# Side-chain edits at the interface of a minibinder and a Halochromatium protein

The target is a restriction endonuclease domain-containing protein from Halochromatium sp.

Target sequence: MLSDLDGDLGSVLQERFALLNQRHSFKPGDLVCWKPGLKNRRVPAYGNPAVVLEVLEAPITDGETESGSTYFREPLSLVLGLFWDREPGRGDFVAFHFDGRRFEPFEPERA

Starting binder sequence: SSEREKLVAELLKLMEKKGGNKKGALKVFEFIIKVAKEEGEYELARDLYSQYLNVKKAKNKAELKIIFNVAKGLVESIKVLRRMIKVLAQ

Computed backbone of the complex, before any changes:
């Protein structure tokens, strides 16, 4: 039995749904990061910025027939550039495809 | 680990050998994505699929090399690494 996640599980689920549906308009060059609790890929880490390389007007899906699973139906609408944070290749600038609904603007601190 | 590092290096060597051009690189990714799915590593398979899409847009061997380096770093399981090596060595 799951314990509360600082409140009831139902409220947390509703909060995540609302956050997922809060859409942002992104353009190439924008800095973005994961929305709280909506990270579903290994990179970038929470709190690490990525830069929008491309916004895909026709989101890409991993064809349901190839996997046969609804797990692969997530629409990939955003191409992000990020710094690879693992060995080997730490610091390489790499590109990955993501569901743009899971991202929010990243606001860098003032210098 | 030392064992993981050796397997990652061998995987990269095979990817470069079999994927020396775009057509070969696409096949390499098809094989390793299939392995990831068969092992139940669906997040890995999705990350590898993203790199497969990058292969489609790659313009030269240098870009392919970057894509292969990212892909090898995505695989953390020694079991999965061994299976990918086996499939690519055939």

Nothing here has been tested at the bench: all structures and all changes in binding are a model's predictions.

## Helix 3 and its polar contacts

The first trial makes the edit N54M in the binder's helix 3, where Asn54 hydrogen-bonds to the backbone of target Ala95. The result is a predicted loss, and the starting design remains the incumbent. Methionine rests against target Ala95 and His97, but this contact apparently does not repay the missing hydrogen bond.

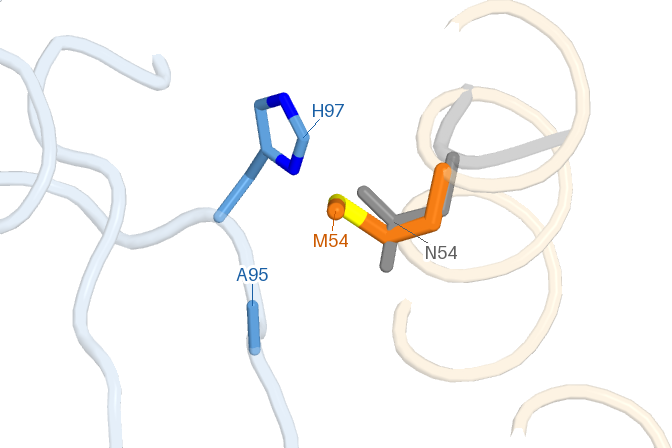
N54M beside target Ala95 and His97, with the old side chain in gray, the new one in orange and the target's residues in blue. Only one of the repeated predictions is pictured each time, with dashes for its possible hydrogen bonds; only those that persist from model to model count as bonds in the text.

The second trial combines R46V and E76K. Binder Arg46 lies against target Arg41 and Tyr71, hydrogen-bonds to the latter's backbone and forms a salt bridge with Glu74; binder Glu76 pairs with target Arg42 and Arg86. The modelled interaction gets much weaker, leaving no reliable binding pose. Lysine facing these arginines is a plausible cause, although the short valine may contribute.

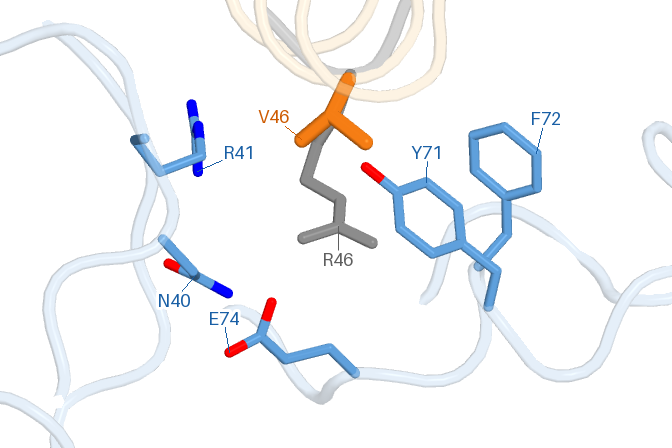
R46V laid onto the earlier design's pose, near target Arg41, Tyr71 and Glu74.

Next come D47T and V75A. Binder Asp47 bridges to target Arg41 and touches Phe96, while binder Val75 only grazes target Arg42. Together they are predicted to impair binding severely. The complex cannot be placed with confidence, perhaps because threonine cannot balance the arginine's charge, though neither edit is tried alone.

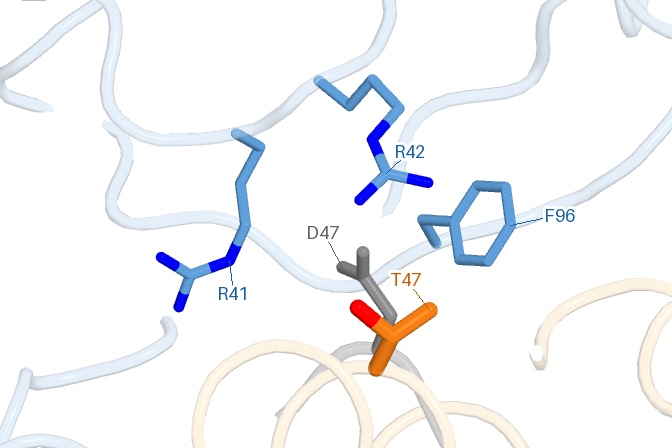
D47T with target Arg41, Arg42 and Phe96.

K57Y replaces the binder lysine that forms a salt bridge with target Glu54. The modelled interaction weakens. Tyrosine finds no lasting partner, and binder Ser50 stops packing against target His97, suggesting that the charge pair helps hold this end of the helix down.

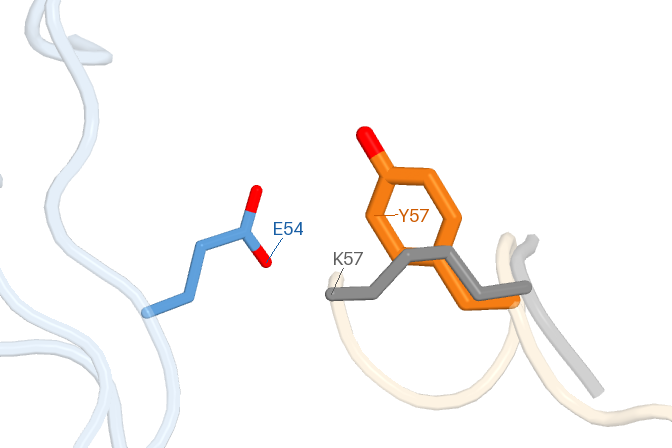
K57Y with target Glu54.

Binder Gln51, hydrogen-bonded to the backbone of target Ala95, undergoes the edit Q51E. A large predicted loss follows, with no dependable pose. Glutamate has nearly the same shape, but it is charged and cannot donate a hydrogen bond, either of which could make it a poor neighbor for the target's strand.

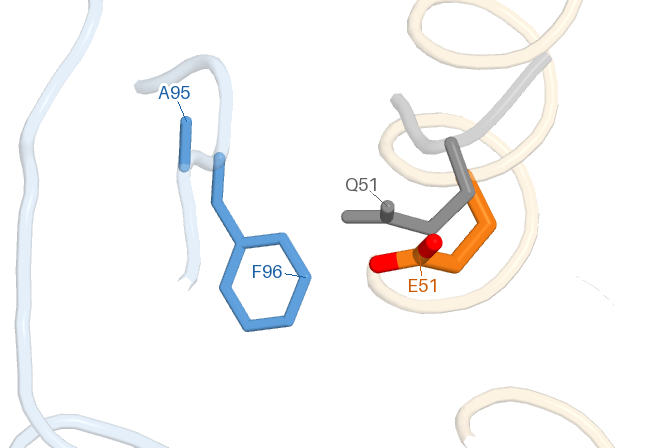
Q51E with target Ala95 and Phe96.

## The surfaces around target Arg41, Arg42 and Tyr71

The sixth trial joins R46Q and D47E, altering the binder arginine that engages target Arg41, Tyr71 and Glu74 and the aspartate beside target Arg41 and Phe96. Predicted binding is essentially unchanged, so the starting design stays. Gln46 keeps only its packing against Arg41 and Tyr71, while Glu47 retains Phe96 and moves its salt bridge to target Arg42. An acid at binder position 47 can apparently use either arginine.

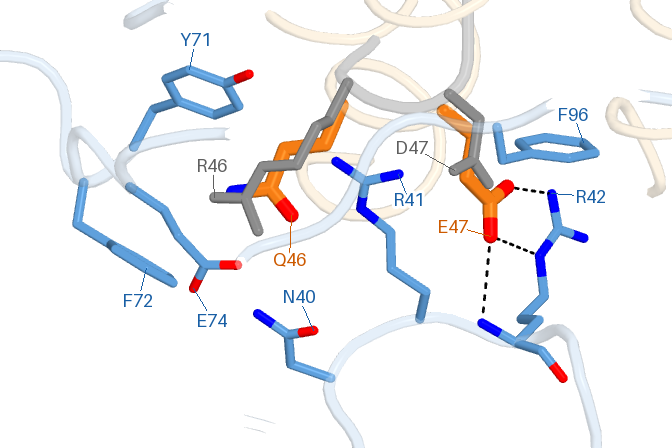
R46Q and D47E among target Arg41, Arg42, Tyr71, Glu74 and Phe96.

Y42V and E43M change binder Tyr42, which sits against target Tyr71 and Phe72, and binder Glu43, which brushes target Asn40 and Tyr71. The modelled interaction holds steady, and the pair is not kept. Valine still reaches both aromatic residues, and methionine settles against target Asn40 and Arg41. A ring at binder position 42 seems dispensable, at least in this combination.

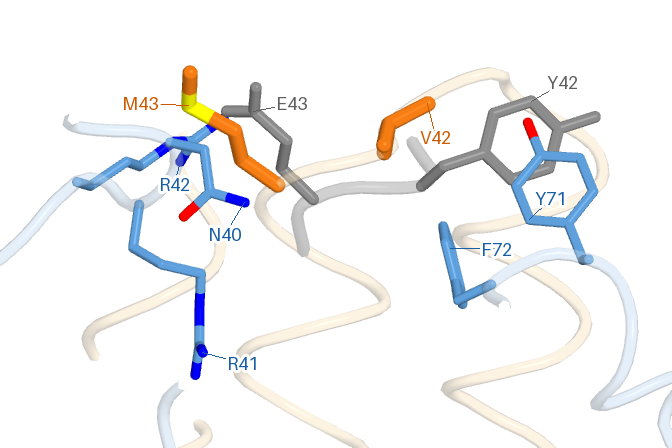
Y42V and E43M near target Asn40, Arg41, Tyr71 and Phe72.

The eighth trial introduces Q51W and G73W. Binder Gln51 bonds to the backbone of target Ala95, and binder Gly73, in helix 4, lightly contacts target Arg42, Trp84 and Arg86. The predicted loss is large, and the binder has no well-defined placement. Tryptophan may crowd either site, and it also removes the glutamine's amide; these effects cannot be separated.

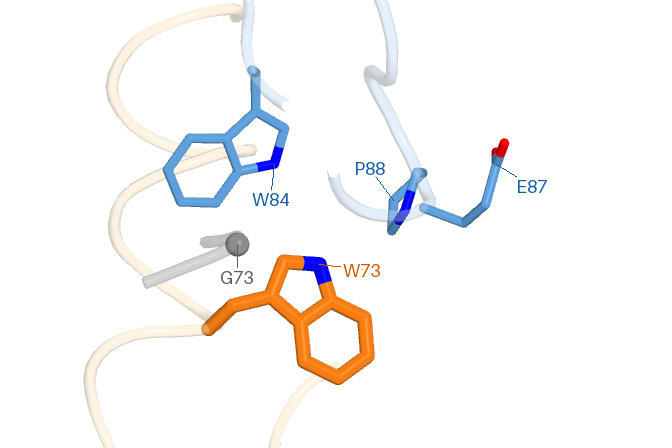
G73W near target Trp84, Glu87 and Pro88.

R46K exchanges the binder arginine at target Arg41, Tyr71 and Glu74 for another basic residue. This is predicted to improve binding, and the variant becomes the incumbent. Lysine preserves the packing, the backbone hydrogen bond and the salt bridge, so the contacts do not explain the gain. Its smaller head group may simply fit more easily beside target Arg41.

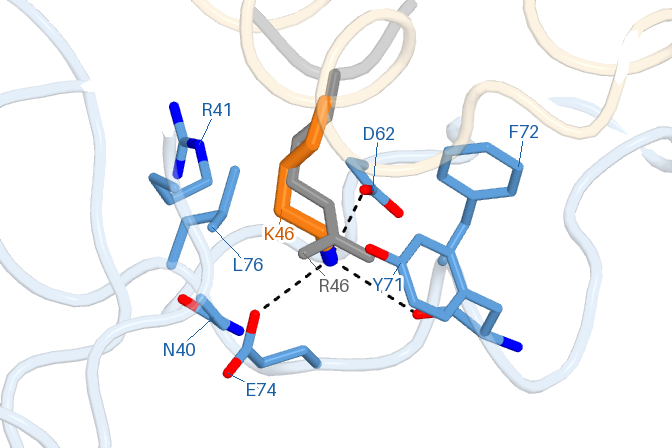
R46K with target Arg41, Tyr71 and Glu74.

K46D then reverses that lysine's charge, alongside Y49F. Binder Tyr49 lies against target Ile60, Asp62 and Leu76 and hydrogen-bonds to the backbone of Thr61. There is no clear predicted change, and the incumbent stands. Asp46 touches only target Arg41, and binder Lys37 and Ala45 leave target Phe72; Phe49 contacts all the tyrosine's partners without the hydrogen bond. The edits may be individually mild or may offset each other.

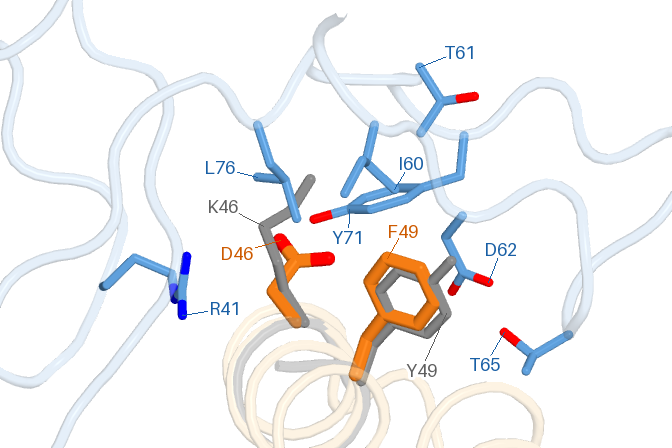
K46D and Y49F with target Arg41, Ile60, Thr61, Asp62, Tyr71 and Leu76.

The next trial pairs K37M with K46L. In the incumbent, binder Lys37 rests on target Phe72, and binder Lys46 engages target Arg41, Tyr71 and Glu74. The modelled interaction becomes far weaker, and no trustworthy pose emerges. Both edits remove positive charge near an acidic stretch of the target, but this trial alone cannot assign the blame.

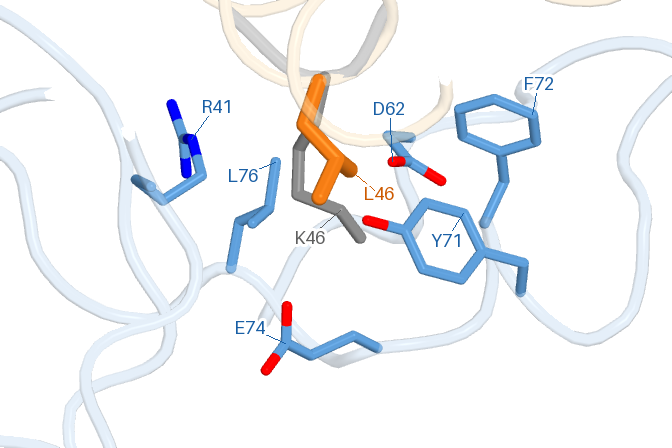
K46L laid onto the earlier design's pose, near target Arg41, Asp62, Tyr71 and Glu74.

K6E, at a helix 1 position off the interface, accompanies K46D, which again removes the binder's link to target Tyr71 and Glu74. Predicted binding stays about level, and neither edit is retained. Glu6 makes no contact and Asp46 keeps only target Arg41. Binder Lys37 and Ala45 again lose target Phe72, while binder Tyr49 gains target Arg73. The salt bridge from binder position 46 appears to be optional.

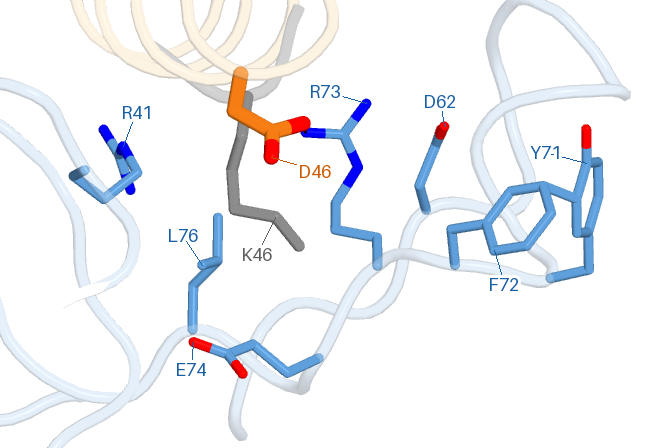
K46D with target Arg41, Tyr71, Phe72, Arg73 and Glu74.

The thirteenth trial combines I33V with K46L. Binder Ile33 has no stable target contact, whereas binder Lys46 holds target Arg41, Tyr71 and Glu74. The outcome is a predicted gain, and both edits enter the incumbent. Leucine nestles among target Arg41, Phe72, Glu74 and Leu76, Val33 skims target Asp62, and binder Glu43 gains contact with target Arg41 and a hydrogen bond to the backbone of Arg42. Nonpolar packing may suit this site, although the credit belongs to the pair. Since leucine is tolerated here, the earlier loss probably involved K37M.

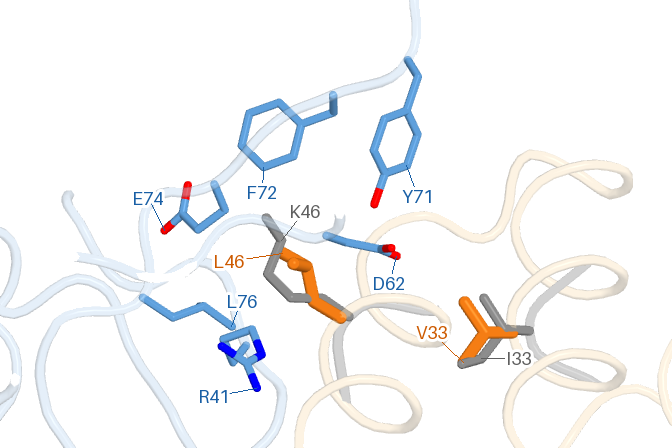
K46L and I33V near target Arg41, Asp62, Phe72, Glu74 and Leu76.

## The hydrophobic patches and the surrounding scaffold

V70I enlarges a binder residue in helix 4 that lies against target Trp84, Val94 and Phe96. The modelled interaction is about as strong as before, so valine stays. Isoleucine keeps Val94 and Phe96 but loses Trp84; the patch seems to accept the extra carbon without rewarding it.

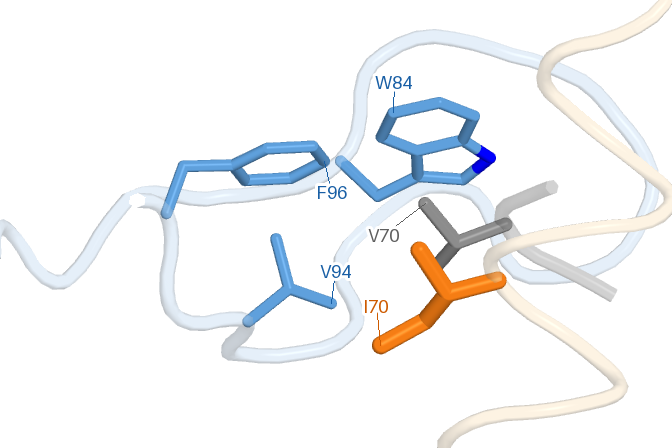
V70I with target Trp84, Val94 and Phe96.

Y49F is next tried with I78P. Binder Tyr49 contacts target Ile60, Thr61, Asp62 and Leu76, hydrogen-bonding to the threonine's backbone, while binder Ile78 in helix 5 is off the interface. The modelled interaction gets stronger, and this design becomes the incumbent. Phe49 keeps the same neighbors without the hydrogen bond, and Pro78 touches no target residue. Binder Leu46 loses target Phe72, and binder Ser50 loses target Phe96. These contacts do not account for the gain; proline might steady the start of its helix, but its effect is not isolated.

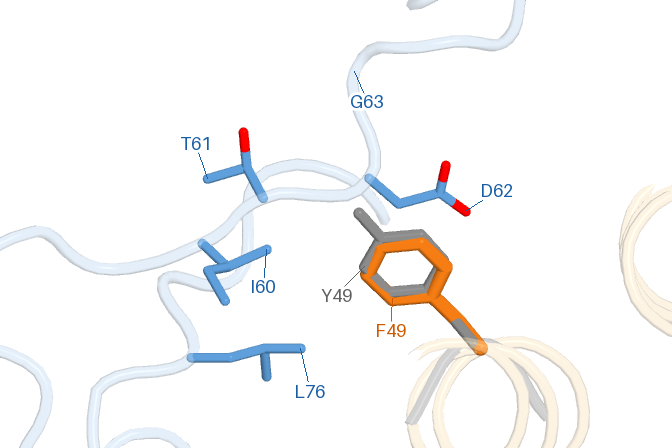
Y49F with target Ile60, Thr61, Asp62 and Leu76.

M15A shortens a residue in the binder's helix 1 that has no sustained contact with the target. It is predicted to impair binding greatly. Alanine is likewise off the interface, yet binder Leu46 loses target Glu74 and binder Glu76 loses its salt bridge to target Arg42. The methionine may support the fold that positions these residues.

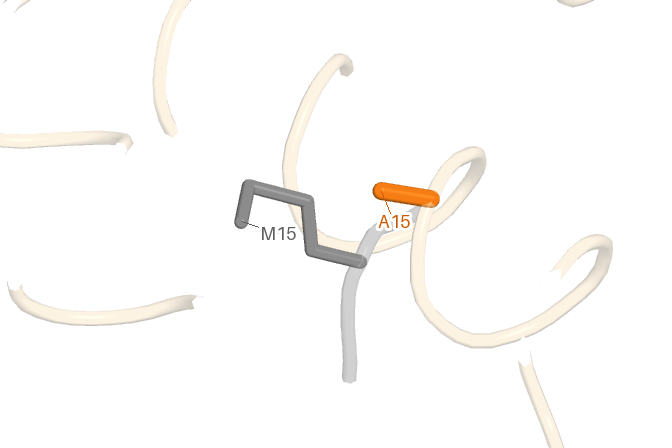
M15A, with no target residue close enough to be drawn.

R4Y and G40E alter the binder's helix 1 and the loop before helix 3, where neither original residue engages the target. The pair brings a large predicted loss and leaves the pose uncertain. Lost contacts offer no explanation, but glycine can adopt backbone angles that glutamate disfavors, and the loop may need them.

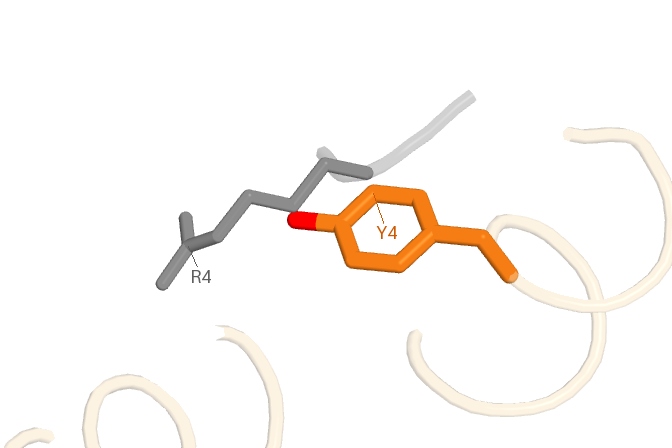
R4Y laid onto the earlier design's pose, with no target residue close enough to be drawn.

R4Y is then made alone, replacing the same outlying binder arginine. Predicted binding hardly moves, and the edit is dropped. Tyrosine remains clear of the target, although binder Leu46 and Ser50 regain target Phe72 and Phe96, respectively. This points to G40E, alone or in combination, as the source of the preceding loss.

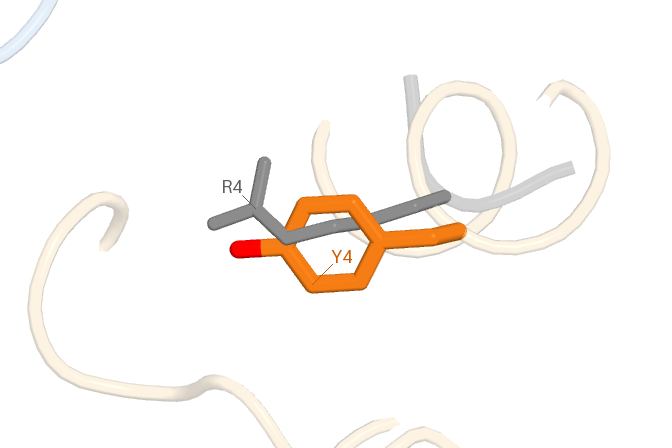
R4Y, with no target residue near enough to appear.

Y42W enlarges the binder ring that rests against target Tyr71. The modelled interaction weakens sharply, and no convincing pose remains. Because tyrosine and the smaller valine are both accommodated, the likeliest reason is that the indole is too bulky for this site.

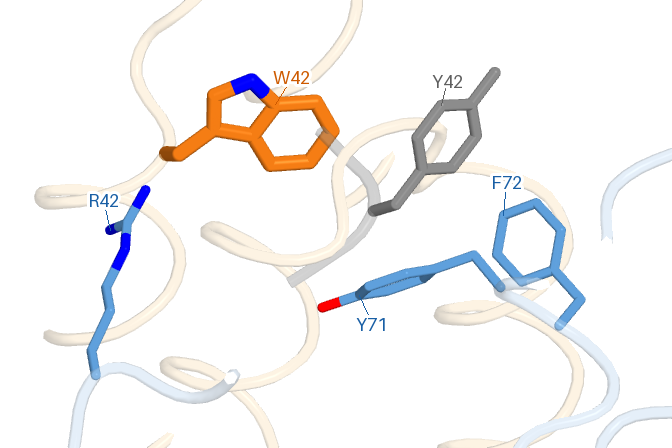
Y42W laid onto the earlier design's pose, near target Arg42, Tyr71 and Phe72.

## What the target asks of a binder

The best design is the last incumbent, which differs from the start by I33V, R46L, Y49F and I78P. It shows a large predicted gain overall, and its interface is modelled with confidence.

Final binder sequence: SSEREKLVAELLKLMEKKGGNKKGALKVFEFIVKVAKEEGEYELALDLFSQYLNVKKAKNKAELKIIFNVAKGLVESPKVLRRMIKVLAQ

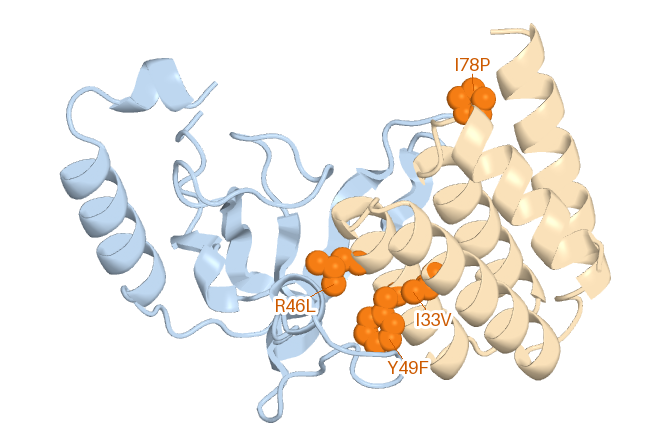
The final complex, with the target in pale blue, the binder in pale orange and the side chains that differ from the start as orange spheres.

The predictions favor a binder whose helices 3 and 4 carry the interface. Along the target's strand they favor neutral amides at binder positions 51 and 54, bonded to the backbone of Ala95, with binder Ser50 bonded to target His97. They also favor matched charges: binder Asp47 opposite target Arg41, binder Glu41 and Glu76 opposite target Arg42, with Glu76 also reaching Arg86, and binder Lys57 and Lys37 opposite target Glu54 and Asp62. Of these, only Lys57 is tested in isolation.

Nonpolar side chains of moderate size complete the modelled interface. Binder Val70 and Leu74 cover target Trp84 and Phe96, and binder Phe49 and Leu53 meet target Ile60. Binder position 46 accepts varied chemistry, with lysine preferred to arginine and leucine, together with Val33, faring best.

The predictions disfavor tryptophan at binder position 42, glutamate at 51, methionine at 54 and tyrosine at 57. With less certainty, they argue against lysine at 76, bulk at 73 and removing the charge at 37 or 47. They also favor keeping binder Met15 and probably Gly40, which seem to support the interface without touching the target.